# Side-chain changes in a minibinder against an Lrp-family regulator

The target, a DNA-binding transcriptional regulator of the Lrp family from Pseudomonadota: MNQKQIPSLDSIDRRLLDALQRDARAKMEGLAAEVGLSASAVQRRIVRLREAGVIVGERMVLDPRSTGHPITVIVELMLERERAALTDGLKRWLLAADEVQSAWGVTGETDFVLVVTAPDLESYERFTRRMMDDNEVIREFRSSIALNRLKHSLFVPVLDGPGN

The starting design, a 91-residue minibinder: PINYVAPTVERLLAEDEDHDPEYRSLLRFVLRLYDRNVANLRKIERRKLREAGGDEEERRRIIRETIEYIKDNEAHALSSLKKLLEAKQAQ

Co-folded model of the target and the binder:
């Protein structure tokens, strides 16, 4: 029952979230000075934001090229029309696949959009064979090879501005 | 009635004076993915035609639907090839 998010963030919460998204290693003393609170008050706010599920985790952001995975493909999945309601198995499969960096159920003629990383085209092809073999609900997929990676961010713009 | 991805890839490979291995690999990759999608669509078509039996209206619907899906795949593949060429030319 506690899955409903309650967006009762005050301006200090929003400023802390903005700063932490830009530098997760920001020190409590610097954050405190920025928002006009004690370091302990900032810490308590951050703990509350984690407990409330506003902050869901912290992860190192890696460069796929530098780690041997230079291939990124945007994948569109189209499901077999008579089976489009039967997606639980596909969702579990996508959640478990490390090659799938992100997956979205979307509106329109496409049913899912994925971002997939791979070390080379042969590895990507093996991934797509496994995906199709394990998920008969998929009628077809389209691959759009990323030609450049302009932006790779999870940033959420949480600051409110006067007079928007 | 369907434009062919393979002839386009062959033409682009012949036109590639630099013999750019990355570009050439991507061209062939687009063709391989297209061929696999078409093969799967034909597999689904054969199954549906067997299930339809002698129902001629349903058989025509299945055939037309498959043609539409293949044409969509071809358009996507050709667009991908065009964008790969444009990116190479911008270098």
């Amino acid at each position: 029952m506690n899955q409903k998010q309650i967006p009762s963030l005050d301006s200090i919460d929003r400023r802390l979230l903005d700063a932490l998204q830009r530098d997760a290693r920001a020190k409590m003393e610097g954050l405190a000075a920025e928002v006009g609170l004690s370091a302990s008050a900032v810490q308590r706010r951050i703990v509350r934001l984690r407990e409330a599920g506003v902050i869901v985790g912290e992860r190192m952001v890696l460069d796929p090229r530098s780690t041997g995975h230079p291939i990124t493909v945007i994948v569109e999945l189209m499901l077999e029309r008579e089976r489009a309601a039967l997606t639980d198995g596909l969702k579990r499969w996508l959640l478990a696949a490390d090659e799938v960096q992100s997956a979205w159920g979307v509106t329109g003629e496409t049913d899912f959009v994925l971002v997939v990383t791979a070390p080379d085209l042969e590895s990507y092809e093996r991934f797509t064979r496994r995906m199709m073999d394990d998920n008969e609900v998929i009628r077809e997929f389209r691959s759009s090879i990323a030609l450049n990676r302009l932006k790779h961010s999870l940033f959420v713009p949480v600051l409110d501005g006067p007079g928007n | 009635p369907i434009n062919y991805v393979a002839p386009t890839v062959e033409r682009l490979l012949a036109e590639d004076e630099d013999h750019d291995p990355e570009y050439r690999s991507l061209l062939r990759f687009v063709l391989r993915l297209y061929d696999r999608n078409v093969a799967n669509l034909r597999k689904i078509e054969r199954r549906k035609l067997r299930e339809a039996g002698g129902d001629e209206e349903e058989r025509r619907r299945i055939i037309r639907e498959t043609i539409e899906y293949i044409k969509d795949n071809e358009a996507h593949a050709l667009s991908s090839l065009k964008k790969l060429l444009e990116a190479k030319q911008a270098q």

The site centred on a target strand running from Arg139 to Ile145. Beside it lay a helix bearing Leu121, Tyr124, Glu125, Thr128, Arg129 and Met132, joined to the strand by a loop through Asn135, Glu136 and Ile138. A charged stretch of the target, Glu80 to Arg83, completed the surface. The binder faced this site with its second and third helices.

All structures and effects on binding described here were computed from modelled complexes, and none was measured. Each design was compared with the parent sequence, meaning the best one up to that point.

## 1. F29S

Binder Phe29, on helix 2, rested against target Leu121, Tyr124, Glu125 and Ile145. With serine there, predicted binding was essentially unchanged, and the parent sequence stayed. Ser29 still touched Leu121 and hydrogen-bonded to Glu125, while binder Leu33 picked up Tyr124 and Glu125. These contacts may have made up for the missing ring.

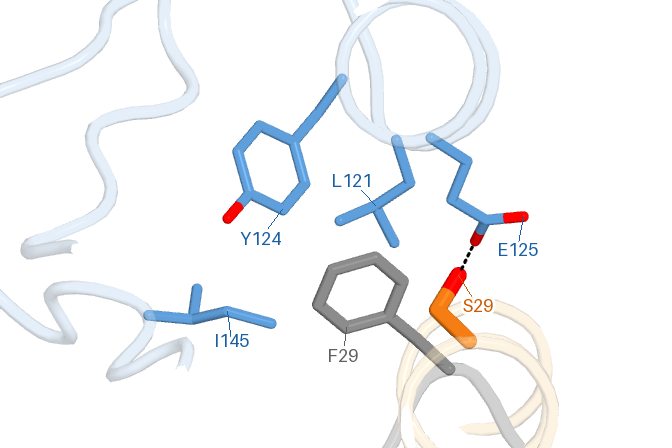
F29S, with the old side chain in gray, the new one in orange, and target Leu121, Tyr124, Glu125 and Ile145 in blue. Only one of the repeated predictions is pictured each time, with dashes for its possible hydrogen bonds; the text goes by what most predictions agree on, which may be fewer bonds.

## 2. R36W+L41Y+H76N+K83E

On binder helix 2, Arg36 hydrogen-bonded to target Thr128 and lay against Arg129, while Leu41 contacted target Arg139 and Glu140. On helix 3, His76 met target Arg142 and the Ser143 backbone, and Lys83 grazed target Leu147.

The design came out far behind in the prediction and was dropped. It could not be placed reliably on the target, so its contacts offered no explanation. Two bulky aromatics may have crowded the interface, but no single mutation could be blamed.

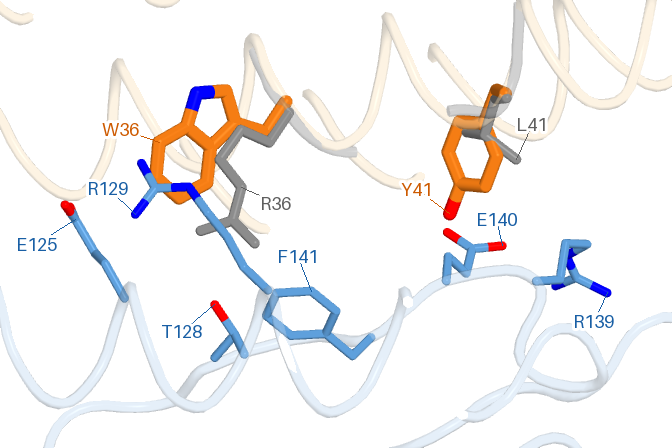
R36W and L41Y, laid onto the parent's pose, with target Thr128, Arg129, Arg139 and Glu140.

## 3. N40R

Binder Asn40, on helix 2, hydrogen-bonded to the backbone of target Arg139. The arginine design was a better predicted binder and became the parent sequence.

Arg40 reached the backbone of target Met132, Asn135, Glu136 and Ile138, and also lay against Met132. Carbonyl oxygens are often left exposed where a helix ends and turns into a loop. A guanidinium group, positively charged and rich in hydrogen-bond donors, probably suited such a cluster better than a short amide could.

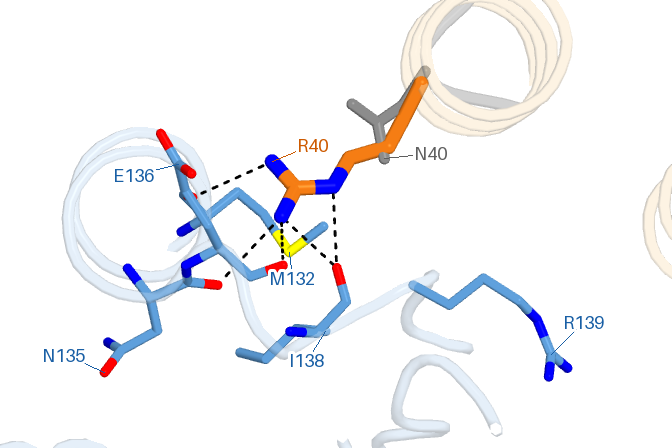
N40R with target Met132, Asn135, Glu136, Ile138 and Arg139.

## 4. F29S

In the Arg40 background, binder Phe29 still covered target Leu121, Tyr124, Glu125 and Ile145. Serine came out about level in the prediction and was not kept. It again touched Leu121 and bonded to Glu125, with binder Leu33 reaching Tyr124, which suggested similar compensation. Binder Arg40 lost its bond to target Asn135 at no evident net cost.

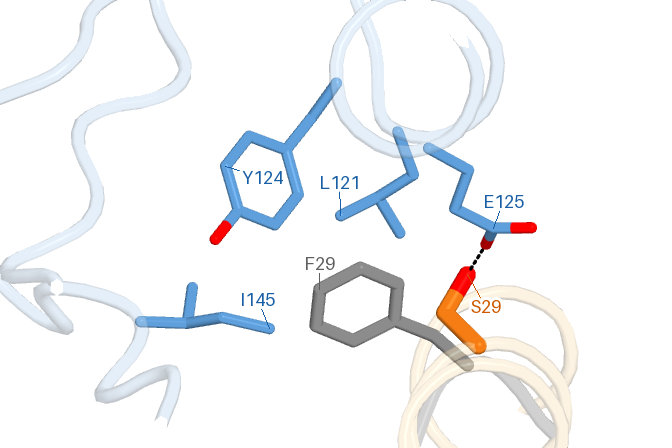
F29S with target Leu121, Tyr124, Glu125 and Ile145.

## 5. F29M

This mutation put a flexible hydrophobic chain in place of the binder's Phe29 ring, over the same patch. Predicted binding was about the same, so phenylalanine remained. Met29 contacted target Leu121 and Ile145 but no longer Tyr124 or Glu125, a further sign that the aromatic ring was dispensable.

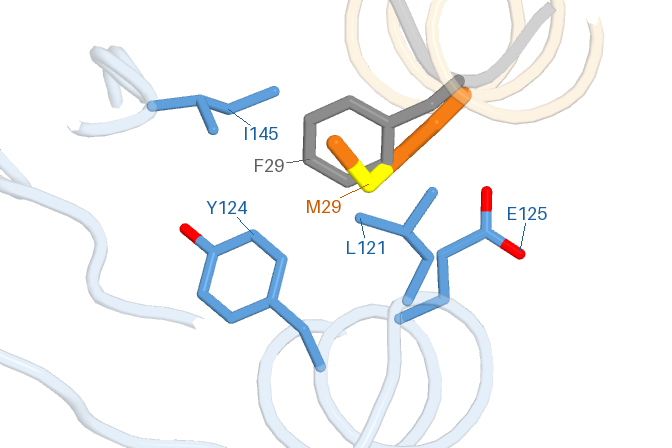
F29M with target Leu121, Tyr124, Glu125 and Ile145.

## 6. R40S

Binder Arg40 was bonded to the backbone of the target's helix end and loop, between Met132 and Ile138. Shortening it to serine was predicted to impair binding severely, and arginine was retained. Ser40 bonded only to the backbone of target Arg139, as asparagine had, and was presumably too short to reach the loop.

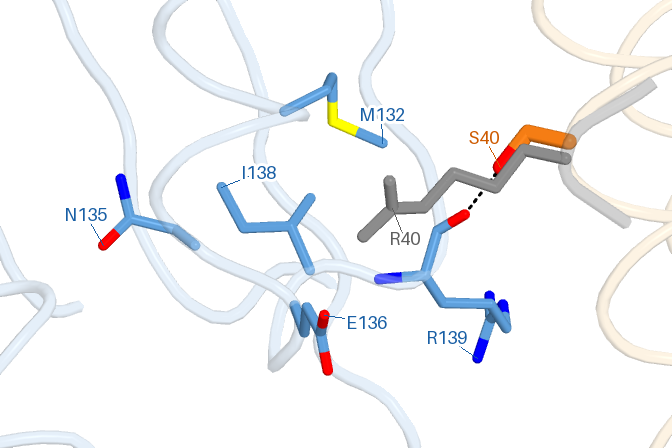
R40S with target Met132, Asn135, Glu136, Ile138 and Arg139.

## 7. Y69Q

Binder Tyr69, on helix 3, lay against target Arg139 and hydrogen-bonded to both it and target Arg81. The glutamine design was a poorer predicted binder and was set aside. Gln69 still touched Arg139 but made neither bond. The rigid ring had probably held its hydroxyl at a distance that glutamine could not match.

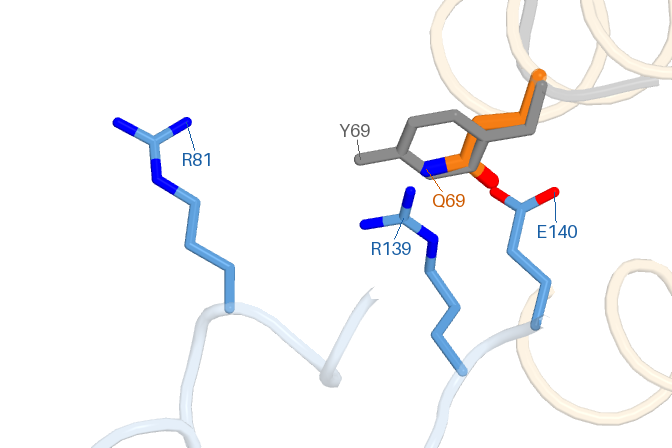
Y69Q with target Arg81, Arg139 and Glu140.

## 8. H76N

Binder His76 sat against target Arg142 and hydrogen-bonded to the Ser143 backbone. Asparagine reduced predicted binding, so histidine stayed. Asn76 kept the Arg142 contact but lost the backbone bond, and binder Leu41, Ile44 and Tyr69 also lost contacts. Histidine's longer reach may have helped seat helix 3 along the strand.

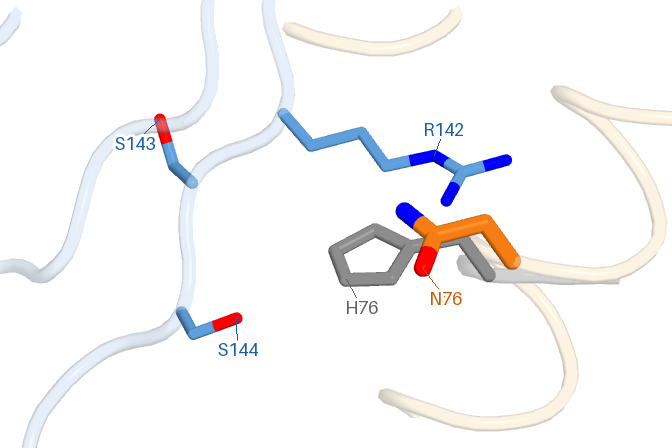
H76N with target Arg142, Ser143 and Ser144.

## 9. R40I

Binder Arg40 combined backbone hydrogen bonds with packing against target Met132. With isoleucine, the design was expected to be a much weaker binder and was discarded. Ile40 preserved only the Met132 contact, which suggested that hydrophobic packing could not stand in for the polar bonds.

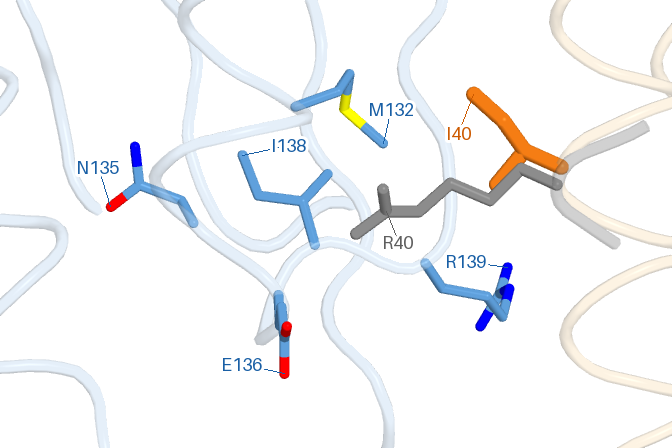
R40I with target Met132, Asn135, Glu136 and Ile138.

## 10. R40E

Here glutamate reversed the charge that binder Arg40 presented to the target's loop backbone. The design came out far behind in the prediction, leaving the parent sequence in place. Glu40 found no lasting partner, and binder Arg36 lost its bond to target Thr128. A carboxylate cannot donate hydrogen bonds to carbonyls and was probably repelled by them.

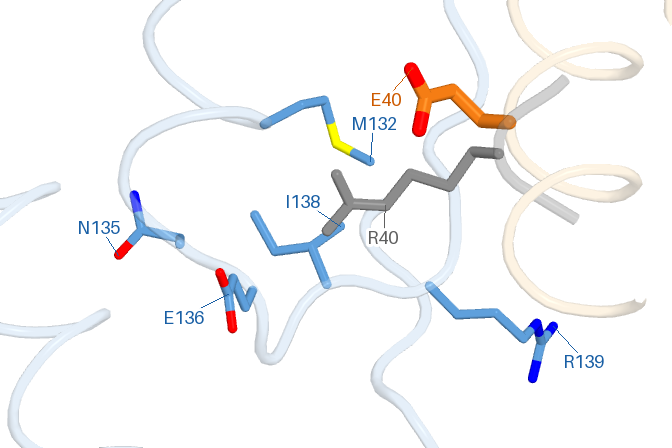
R40E with target Met132, Asn135, Glu136 and Ile138.

## 11. R61H

Binder Arg61, on helix 3, only brushed target Glu82. Histidine left predicted binding effectively unchanged and was not adopted. His61 made no persistent contact with the target, consistent with a peripheral position that had little to lose.

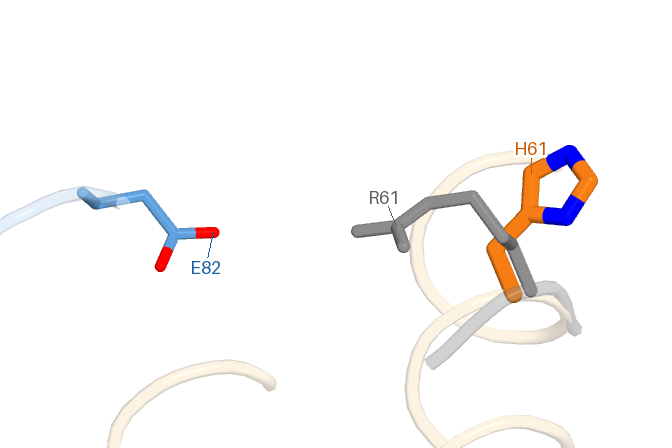
R61H with target Glu82.

## 12. F29E+I44N+K48H+R61I

Binder Phe29 covered the patch around target Leu121. Farther along helix 2, Ile44 contacted target Glu80 and Arg139, and Lys48 formed a salt bridge with target Glu82, which binder Arg61 also skimmed. Together the mutations gave a much poorer predicted binder, and none was kept.

Glu29 still touched Leu121 but put a negative charge near target Glu125. Asn44 traded packing for a hydrogen bond to Glu80, His48 lost the salt bridge, and Ile61 made no stable contact. Repulsion and lost contacts may both have contributed, though their shares could not be separated.

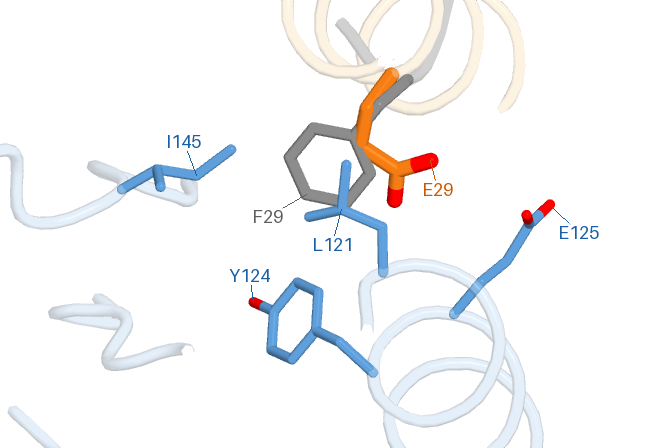
F29E with target Leu121, Tyr124, Glu125 and Ile145.

## 13. R40M

Binder Arg40, which lay along target Met132 and bonded to the loop backbone, was exchanged for another long, unbranched side chain. Predicted binding was sharply reduced, and arginine stayed. Like isoleucine, Met40 touched Met132 without making hydrogen bonds. Taken together, the substitutions here suggested a need for both reach and a hydrogen-donating tip.

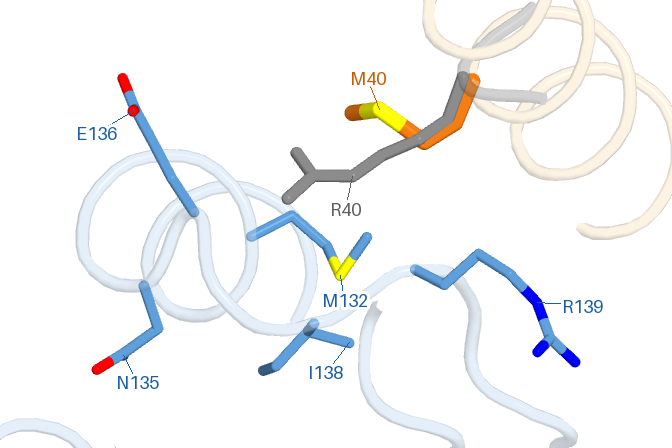
R40M with target Met132, Asn135, Glu136 and Ile138.

## 14. N73Q

Binder Asn73, on helix 3, hydrogen-bonded to target Glu140. Glutamine was predicted to improve binding and joined Arg40 in the parent sequence.

Gln73 kept the Glu140 bond and added one to the backbone of target Phe141, a residue against which binder Asn37 now also packed. The extra methylene probably let the same amide chemistry reach the strand's main chain without giving up its original partner.

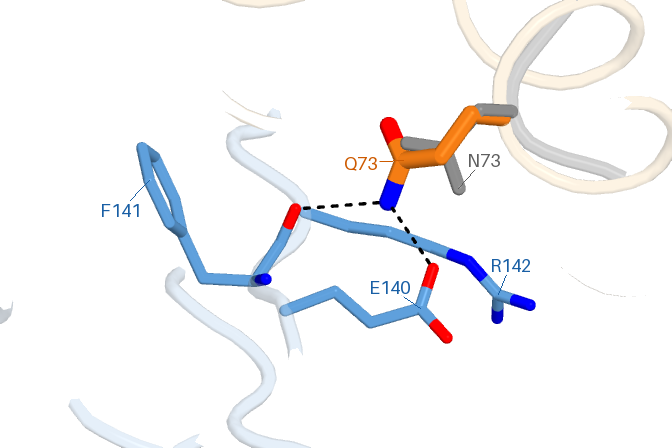
N73Q with target Glu140, Phe141 and Arg142.

## 15. L26N+L33A+N37L+L84V

On binder helix 2, Leu26 contacted target Leu121, while Leu33 and Asn37 both met target Phe141, with Asn37 bonding to its backbone. Binder Leu84, on helix 3, grazed target Leu147. The design was expected to be a far weaker binder and was not carried forward.

Asn26 scarcely reached Leu121, and neither Ala33 nor Val84 held a target contact. Leu37 lay against target Glu140 and Phe141, but its side chain could not bond to the backbone. The losses around Phe141 were a plausible cause, although none of these mutations was tested alone.

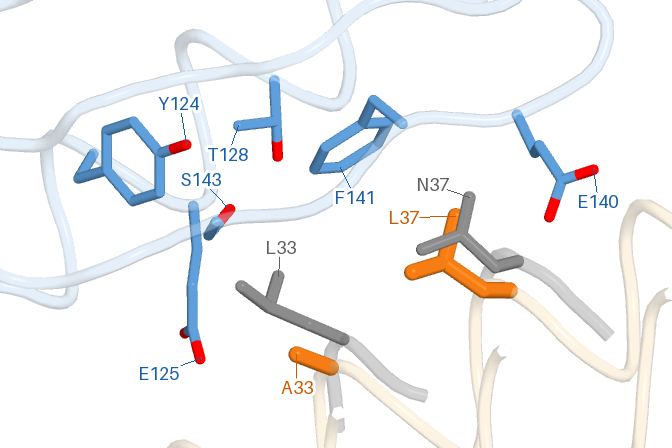
N37L and L33A with target Tyr124, Thr128, Glu140 and Phe141.

## 16. F29S

With Arg40 and Gln73 in place, binder Phe29 still contacted target Leu121, Tyr124, Glu125 and Ile145. The serine design was a comparable predicted binder, and the parent sequence stood. Ser29 touched Leu121 and bonded to Glu125, and binder Leu33 took up Tyr124 and Glu125. The apparent compensation thus held in each background tested.

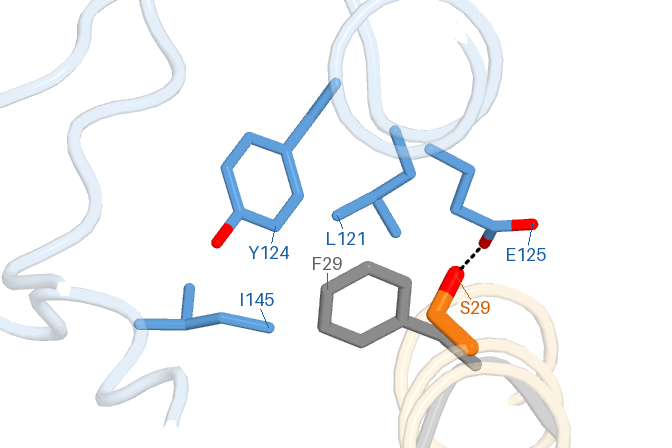
F29S with target Leu121, Tyr124, Glu125 and Ile145.

## 17. L26M+F29H+I67E+D72G

Binder Leu26 touched target Leu121, beside Phe29 on its usual patch. On binder helix 3, Ile67 had no regular target contact and Asp72 only brushed target Arg142. This design came out ahead in the prediction, and all four mutations were kept.

Met26 maintained the Leu121 contact. His29 preserved the ring's contacts with target Leu121, Tyr124, Glu125 and Ile145 and added a hydrogen bond to Glu125. Neither Glu67 nor Gly72 engaged the target. Histidine may have combined phenylalanine's packing with serine's polar bond, but the gain could be assigned only to the set.

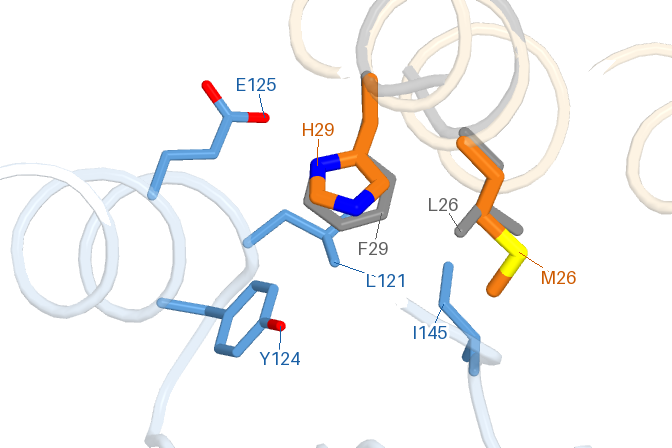
F29H and L26M with target Leu121, Tyr124, Glu125 and Ile145.

## The final design and what the predictions favor

The best design carried L26M+F29H+N40R+I67E+D72G+N73Q and was a far better predicted binder than the start.

Its sequence: PINYVAPTVERLLAEDEDHDPEYRSMLRHVLRLYDRNVARLRKIERRKLREAGGDEEERRRIIRETEEYIKGQEAHALSSLKKLLEAKQAQ

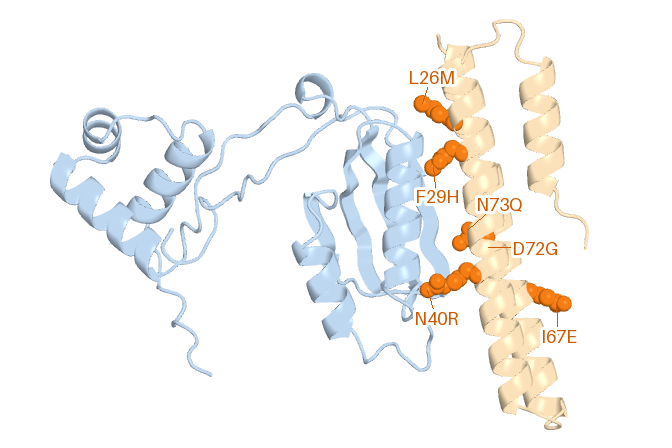
The final complex, with the target in pale blue, the binder in pale orange, and side chains that differ from the start as orange spheres.

The predictions favor a binder whose side chains hydrogen-bond to this target's exposed backbone. The clearest preference is for arginine at binder position 40, reaching the helix end and loop from target Met132 to Ile138. Along the strand, they favor glutamine over asparagine at binder position 73 and histidine over asparagine at 76, bonding to the backbones of target Phe141 and Ser143 respectively. Tyrosine at binder position 69, against target Arg139, is preferred to glutamine.

Other preferences rest on combined mutations and are less certain. The favored designs kept hydrophobic side chains at binder positions 26, 33, 41 and 44, an amide at 37 for the target's Phe141 backbone, and lysine at 48 near the target's acidic loop residues. Binder position 29 is tolerant, accepting phenylalanine, methionine or serine, with histidine in the best design, and position 61 appears to matter little.

The predictions argue against short, hydrophobic or acidic residues at binder position 40, and against shortening the side chains that reach the target strand. More tentatively, they also disfavor a negative charge beside target Glu125.